# Side-chain changes in a nanobody against a Frankiaceae monooxygenase

The target was an antibiotic biosynthesis monooxygenase from Frankiaceae.

Target sequence: MVVVTRLRVPPGDAGTFRERAERALAVLAGERGYRWARLGRAVDDPELWMITSEWDGVGAWRRALSAFDVRMELTPLMAYAVDEPGAFEVLLAHDAAGGPARRGGSDLAADAATAAPGGGPSR

Starting nanobody, numbered sequentially along the chain: EVQLVESGGGVVQPGRSLRLSCAASGFSIGDYINHWVRQAPGKGLEWIGNIDLDGETFYNPSLKSLVTISRDDSTNTLYLQMNSLRAEDTAIYYCARISEQYFSSFYWGKGTLVTVSS

Predicted starting complex, target first:
Amino acid sequence: MVVVTRLRVPPGDAGTFRERAERALAVLAGERGYRWARLGRAVDDPELWMITSEWDGVGAWRRALSAFDVRMELTPLMAYAVDEPGAFEVLLAHDAAGGPARRGGSDLAADAATAAPGGGPSR
Amino acid sequence: EVQLVESGGGVVQPGRSLRLSCAASGFSIGDYINHWVRQAPGKGLEWIGNIDLDGETFYNPSLKSLVTISRDDSTNTLYLQMNSLRAEDTAIYYCARISEQYFSSFYWGKGTLVTVSS
């Protein structure tokens, strides 16, 4: 799965934010089920940052969020986070650098019963 | 709607104690993990600690001897007790809750300013 967190960071906080983010990524890298992470900043908006990471699954990410060191390093960064969904199931991965294309087994697998009821409005 | 409102900040002399409050509305504070975080002038955010659903507390090791987190479920309020305050404890103090709806988002208060000055 992939986690994408967009963050709005005031210019005065950018240096401190970057140092904290680098520590947070290092701590995340020690967690079971971690694959990779990236810290980025929007090309056209210097206040908009992004942390993205890939994990073996939702369970790995949930366990990482519960780890003491992750709570300590990541929680302060989340004060800047845009309030939006950030956790995504990877359905297809394609690596332009020559790795084989990887089709994710969907957690919507054949037993998911795609005909499940629920076409009504959410209340 | 989920809201968190910090209070109890102000100017205090070094060596004094201060208790901050975080009033929660829109949810029962005992049903979530709640955090205290602070930001000193010109510095980044620093995690202070949290209190779990079972009432267990966890602290930043550098602050462990100076702070105590508690909650009162009957008033739906989170507390941060700070002792032996120092000038370096001058900061804006925030409370926060993890958003289960978005899985990776936090709800944050507006913060309360604590100034430790002689």
């Amino acid at each position: 799965m992939v986690v994408v967190t967009r963050l709005r960071v005031p210019p005065g906080d950018a240096g401190t934010f970057r140092e904290r983010a680098e520590r947070a990524l290092a701590v995340l890298a020690g967690e079971r089920g971690y694959r990779w992470a990236r810290l980025g900043r929007a090309v056209d908006d210097p206040e908009l940052w992004m942390i993205t990471s890939e994990w073996d699954g939702v369970g790995a990410w949930r366990r990482a969020l519960s780890a003491f060191d992750v709570r300590m390093e990541l929680t302060p960064l989340m004060a800047y986070a845009v309030d939006e969904p950030g956790a995504f199931e990877v359905l297809l991965a394609h690596d332009a650098a020559g790795g084989p294309a990887r089709r994710g087994g969907s957690d919507l697998a054949a037993d998911a019963a795609t005909a499940a009821p629920g076409g009504g409005p959410s209340r | 709607e989920v809201q968190l409102v910090e209070s109890g900040g102000g100017v205090v002399q070094p060596g004094r104690s201060l208790r901050l409050s975080c009033a929660a509305s829109g949810f029962s504070i005992g049903d979530y993990i709640n955090h205290w975080v602070r930001q000193a002038p010109g510095k980044g955010l620093e995690w202070i600690g949290n209190i779990d659903l079972d009432g267990e507390t966890f602290y930043n090791p550098s602050l462990k001897s100076l702070v105590t987190i508690s909650r009162d479920d009957s008033t739906n309020t989170l507390y941060l007790q700070m002792n032996s305050l120092r000038a370096e404890d001058t900061a804006i103090y925030y409370c926060a809750r993890i958003s289960e709806q978005y899985f990776s988002s936090f709800y944050w208060g507006k913060g309360t300013l604590v100034t430790v000055s002689s």

All structures and binding changes were computed by a model, not measured.

## 1. Positions 102 and 104

Mutating the binder's tyrosine 102 to lysine and serine 104 to tyrosine, both in the CDR3 loop, was predicted to weaken binding. Tyr102 had rested against target Glu84 and Pro85, while Ser104 had only grazed the surface. The variant could not be placed reliably, leaving the cause unclear.

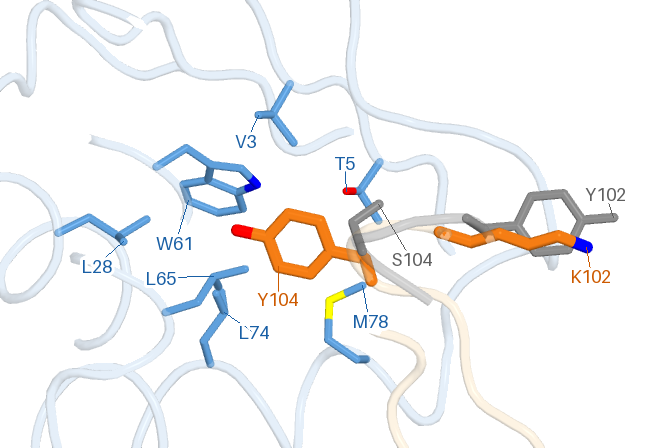
Tyrosine 102 to lysine and serine 104 to tyrosine, with old side chains gray, new ones orange and target residues, including Trp61, Leu65 and Met78, blue. Each close-up shows one of several predicted models, with close polar atoms joined by dashes; only those that persist from model to model count as bonds in the text.

## 2. Positions 35 and 58

Histidine 35 to serine in CDR1, with phenylalanine 58 to tryptophan in CDR2, scored below the parent sequence. The original residues had met target Thr75 and Phe68, respectively. Resizing either may have spoiled the fit, but no dependable complex emerged.

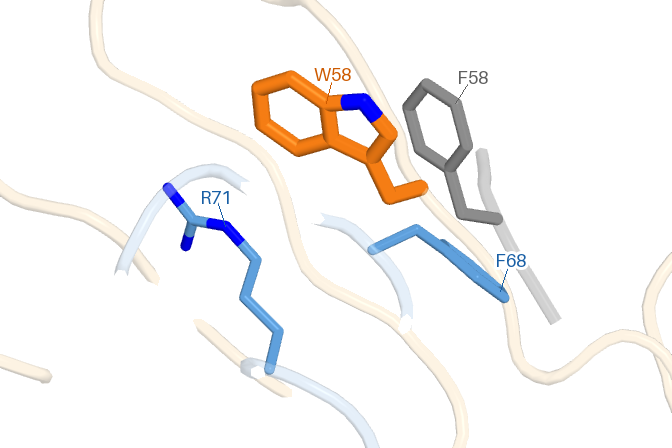
Phenylalanine 58 to tryptophan, with target Phe68 and Arg71.

## 3. Positions 103 and 104

In CDR3, phenylalanine 103 to glutamate with serine 104 to arginine was predicted to be harmful. The pair introduced two charges and removed a ring that had lain against target Arg62. The new binding geometry was uncertain.

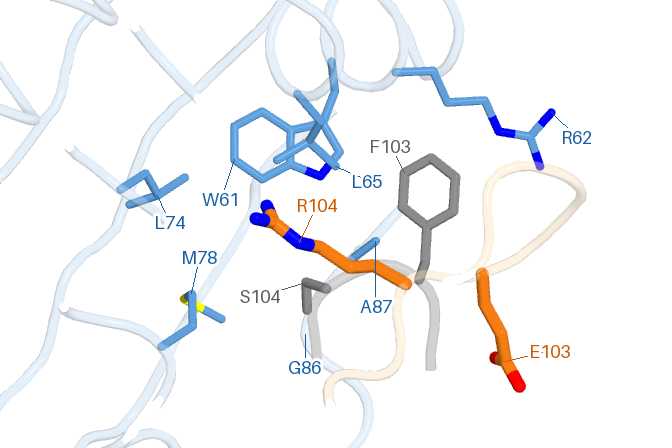
Phenylalanine 103 to glutamate and serine 104 to arginine, overlaid on the parent pose, with target Trp61, Arg62 and Met78.

## 4. Positions 50 and 103

Asparagine 50 to glutamate with phenylalanine 103 to threonine was predicted to strengthen binding, and this variant became the parent sequence. In CDR2, Asn50 had scarcely reached target Arg71, whereas negatively charged Glu50 formed a salt bridge with it. The smaller Thr103 left target Arg62 to settle against Val3, Trp61 and Gly86, making a backbone-to-backbone hydrogen bond with Gly86.

The binder also shifted: its Tyr102 met target Leu65 and Leu74, and its Gln101 gained a backbone hydrogen bond to Trp61, although its Trp47 lost Arg71. Either mutation could have driven the gain.

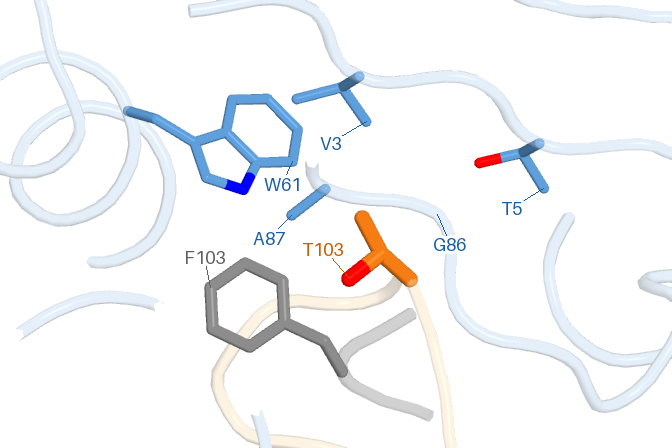
Phenylalanine 103 to threonine, with the old binder overlaid on the new pose near target Val3, Trp61 and Gly86.

## 5. Positions 101 and 105

The CDR3 variant combining glutamine 101 to glutamate and serine 105 to asparagine scored far above the parent sequence and replaced it. Both positions kept their backbone hydrogen bonds, to target Trp61 and Asp83 respectively, while binder Thr103 traded target Val3 for Ala87. Glu101 added a salt bridge to target Arg62. Supplying a complementary charge with little change in shape plausibly explained the gain, though neither mutation was tested alone.

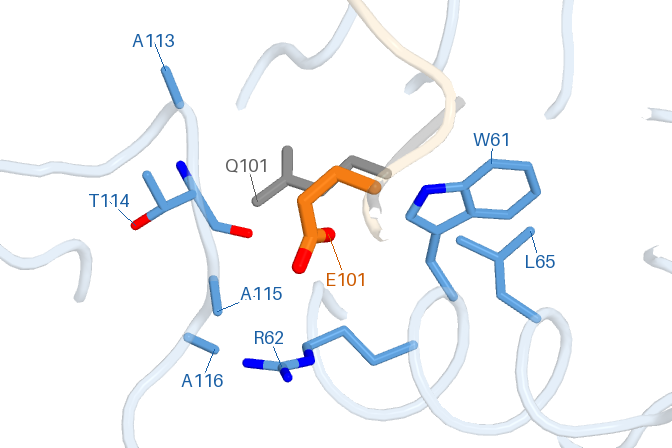
Glutamine 101 to glutamate, with target Trp61, Arg62 and Leu65.

## 6. Positions 35 and 58

Histidine 35 to leucine with phenylalanine 58 to glutamine was predicted to be very harmful. Leu35 hardly reached target Thr75, and Gln58 gave up the aromatic packing against target Phe68. The binder moved, its Trp47 regaining target Arg71 while contacts with Pro76 and Tyr80 were lost, suggesting a wider loosening.

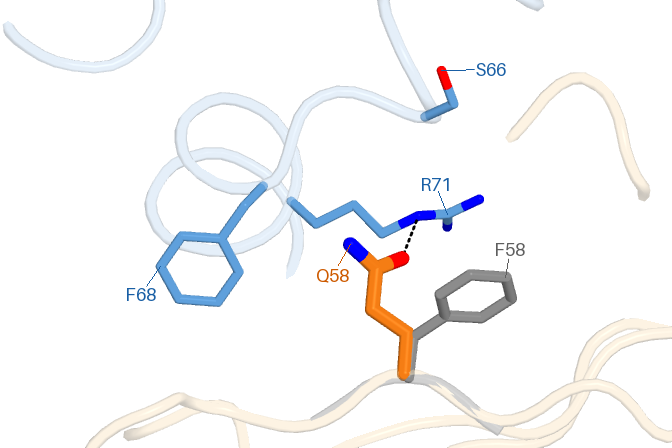
Phenylalanine 58 to glutamine, with the old binder overlaid on the new pose near target Ser66, Phe68 and Arg71.

## 7. Positions 35 and 101

Changing histidine 35 to asparagine and glutamate 101 to arginine was predicted to weaken binding greatly. The charge reversal removed the partner of target Arg62 and may have caused repulsion, while Asn35 may have fitted target Thr75 poorly. Without a reliable structure, both explanations remained tentative.

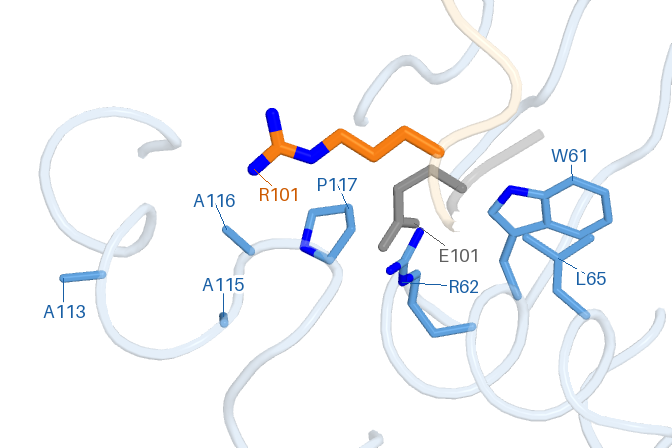
Glutamate 101 to arginine, with target Trp61, Arg62 and Leu65.

## 8. Position 106

Phenylalanine 106 to leucine, in CDR3, scored below the parent sequence. The ring had spanned target Met78, Ala81, Val82 and Asp83, but leucine reached only the first two. Hydrophobic character alone apparently could not replace the ring's breadth.

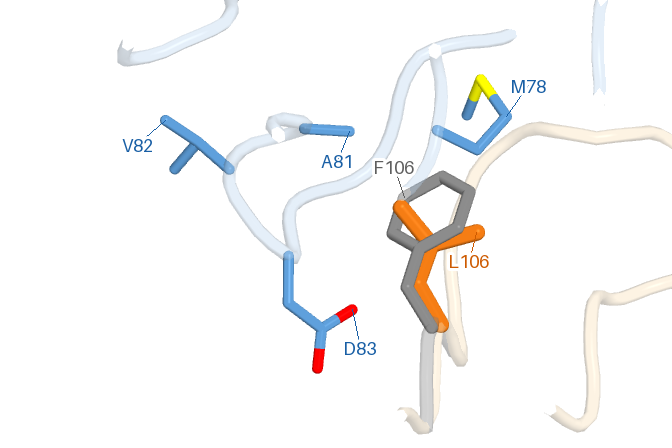
Phenylalanine 106 to leucine, with target Met78, Ala81, Val82 and Asp83.

## 9. Position 33

Isoleucine 33 to serine, in CDR1, was predicted to be helpful and was carried into the parent sequence. Neither residue touched the target consistently, so contacts did not explain the improvement.

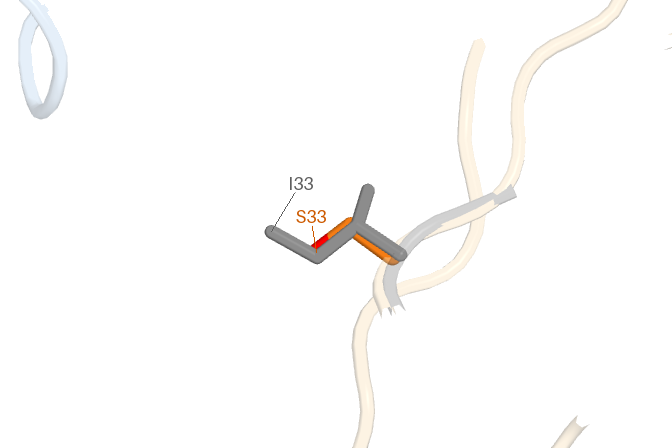
Isoleucine 33 to serine, with no target residue near enough to draw.

## 10. Positions 59 and 98

A variant with tyrosine 59 to arginine in CDR2 and isoleucine 98 to arginine in CDR3 scored far below the parent sequence. Position 59 only brushed target Phe68 before and after. Ile98 had nestled against target Thr75 and Met78, whereas Arg98 reached Leu65 instead. Binder Tyr102 left target Leu65 and Leu74 for Val58, Trp61 and Arg62, and binder Glu101 lost its backbone hydrogen bond. A long, charged side chain at 98 may have disturbed the loop's largely nonpolar packing.

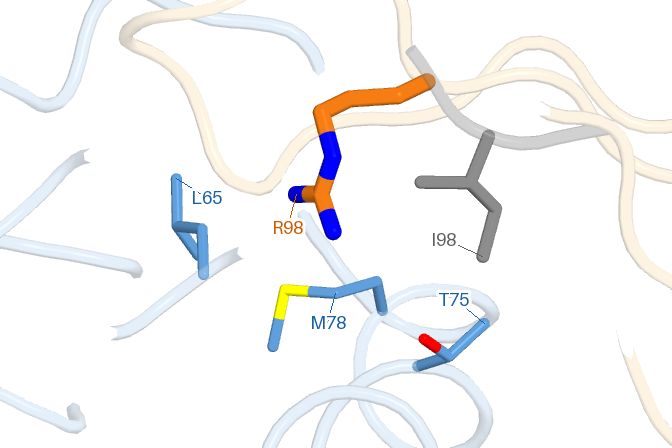
Isoleucine 98 to arginine, with target Leu65, Thr75 and Met78.

## 11. Position 106

Phenylalanine 106 to arginine was predicted to weaken binding sharply. Arginine retained contact with target Asp83, without a salt bridge, and lost Met78 and Ala81. Binder Thr103 also lost its hydrogen bond to target Gly86, and binder Asn60 its contact with Met72. Charge seemed to suit this partly hydrophobic patch even less than leucine had.

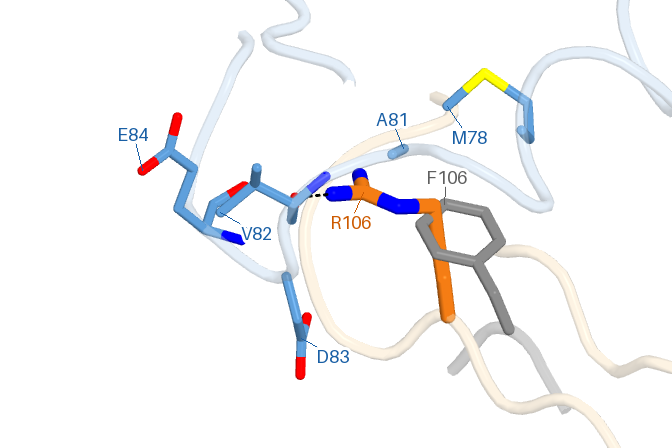
Phenylalanine 106 to arginine, with target Met78, Ala81 and Asp83.

## 12. Position 98

The single mutation of isoleucine 98 to leucine scored far below the parent sequence. Leucine lost target Met78 and only skimmed Thr75. Because the two side chains are isomers, the fit probably depended on isoleucine's branching next to the backbone, which arginine also lacks.

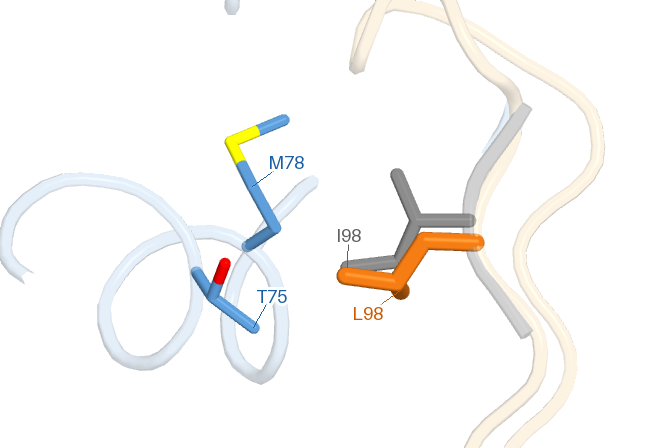
Isoleucine 98 to leucine, with target Thr75 and Met78.

## 13. Positions 102 and 106

Together, tyrosine 102 to glycine and phenylalanine 106 to methionine were predicted to be very harmful. Tyr102 had lain among target Leu65, Leu74, Thr75 and Met78 and hydrogen-bonded to Thr75. Removing both rings around Met78 probably cost much of the packing, though the variant's placement was unresolved.

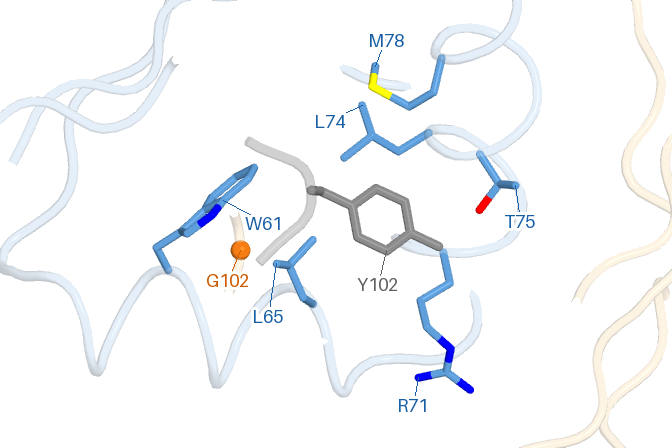
Tyrosine 102 to glycine, overlaid on the parent pose, with target Leu65, Leu74, Thr75 and Met78.

## 14. Positions 102 and 104

Tyrosine 102 to arginine with serine 104 to proline scored far below the parent sequence. No trustworthy complex was obtained. Arginine may have been ill suited to the mostly nonpolar site of Tyr102, and proline may have distorted the loop.

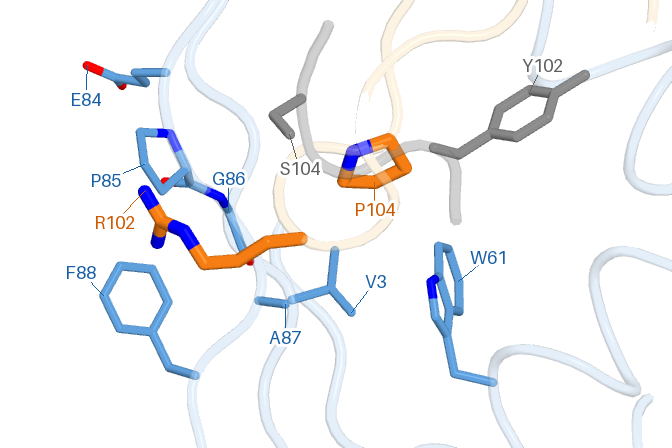
Tyrosine 102 to arginine and serine 104 to proline, overlaid on the parent pose, with target Trp61, Pro85 and Gly86.

## 15. Positions 58 and 104

Phenylalanine 58 to glycine with serine 104 to proline was predicted to weaken binding. Glycine left target Phe68 almost untouched, and proline lost serine's faint contacts with target Asp83 through Pro85. Binder Ile98 lost target Met78, and binder Glu101 and Thr103 lost their backbone hydrogen bonds, perhaps because proline constrained the loop.

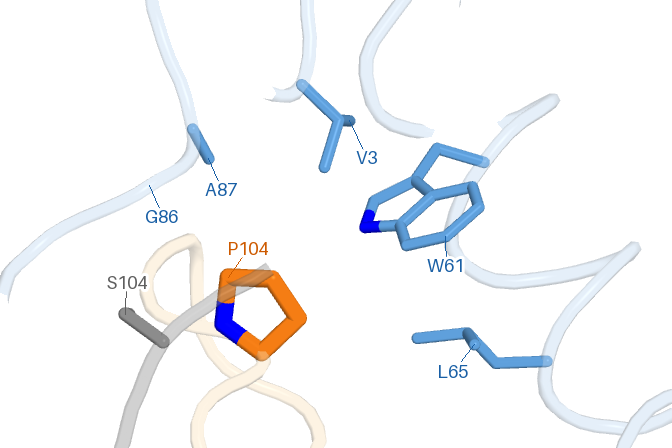
Serine 104 to proline, with the old binder overlaid on the new pose near target Trp61, Gly86 and Ala87.

## The final design and what the predictions favored

The best design, variant 9, scored far above the start and had a confidently predicted interface. It carried isoleucine 33 to serine, asparagine 50 to glutamate, glutamine 101 to glutamate, phenylalanine 103 to threonine and serine 105 to asparagine.

Final sequence: EVQLVESGGGVVQPGRSLRLSCAASGFSIGDYSNHWVRQAPGKGLEWIGEIDLDGETFYNPSLKSLVTISRDDSTNTLYLQMNSLRAEDTAIYYCARISEEYTSNFYWGKGTLVTVSS

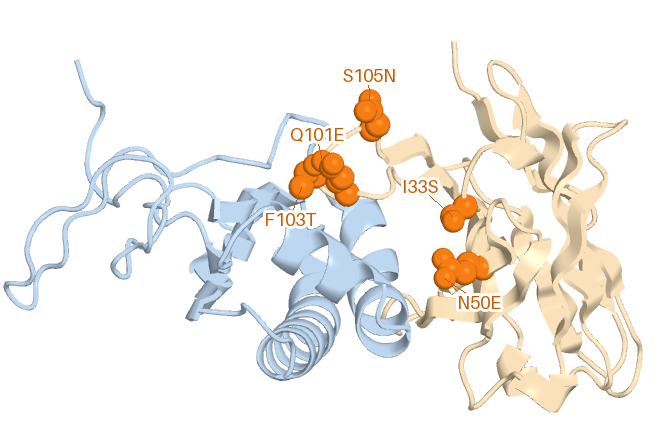
The final complex, with the target pale blue, the binder pale orange and the mutated side chains as orange spheres.

The predictions favored acidic side chains at binder positions 50 and 101, facing target Arg71 and Arg62, and a compact threonine at 103 beside target Gly86, although each arrived with a second mutation. Serine was preferred to isoleucine at 33 for no evident interface reason.

The modelled packing rested on the binder's branched Ile98 and aromatic Tyr102 and Phe106 around target Met78, with binder His35 against Thr75 and aromatic Phe58 against Phe68. Framework residues Leu45, Trp47 and Trp108 extended this surface but were never varied.

The clearest changes to avoid were leucine at 98 and leucine or arginine at 106. Paired mutations also argued, less directly, against positive charge at 98, 101 or 102, proline at 104, and replacing His35 or Phe58.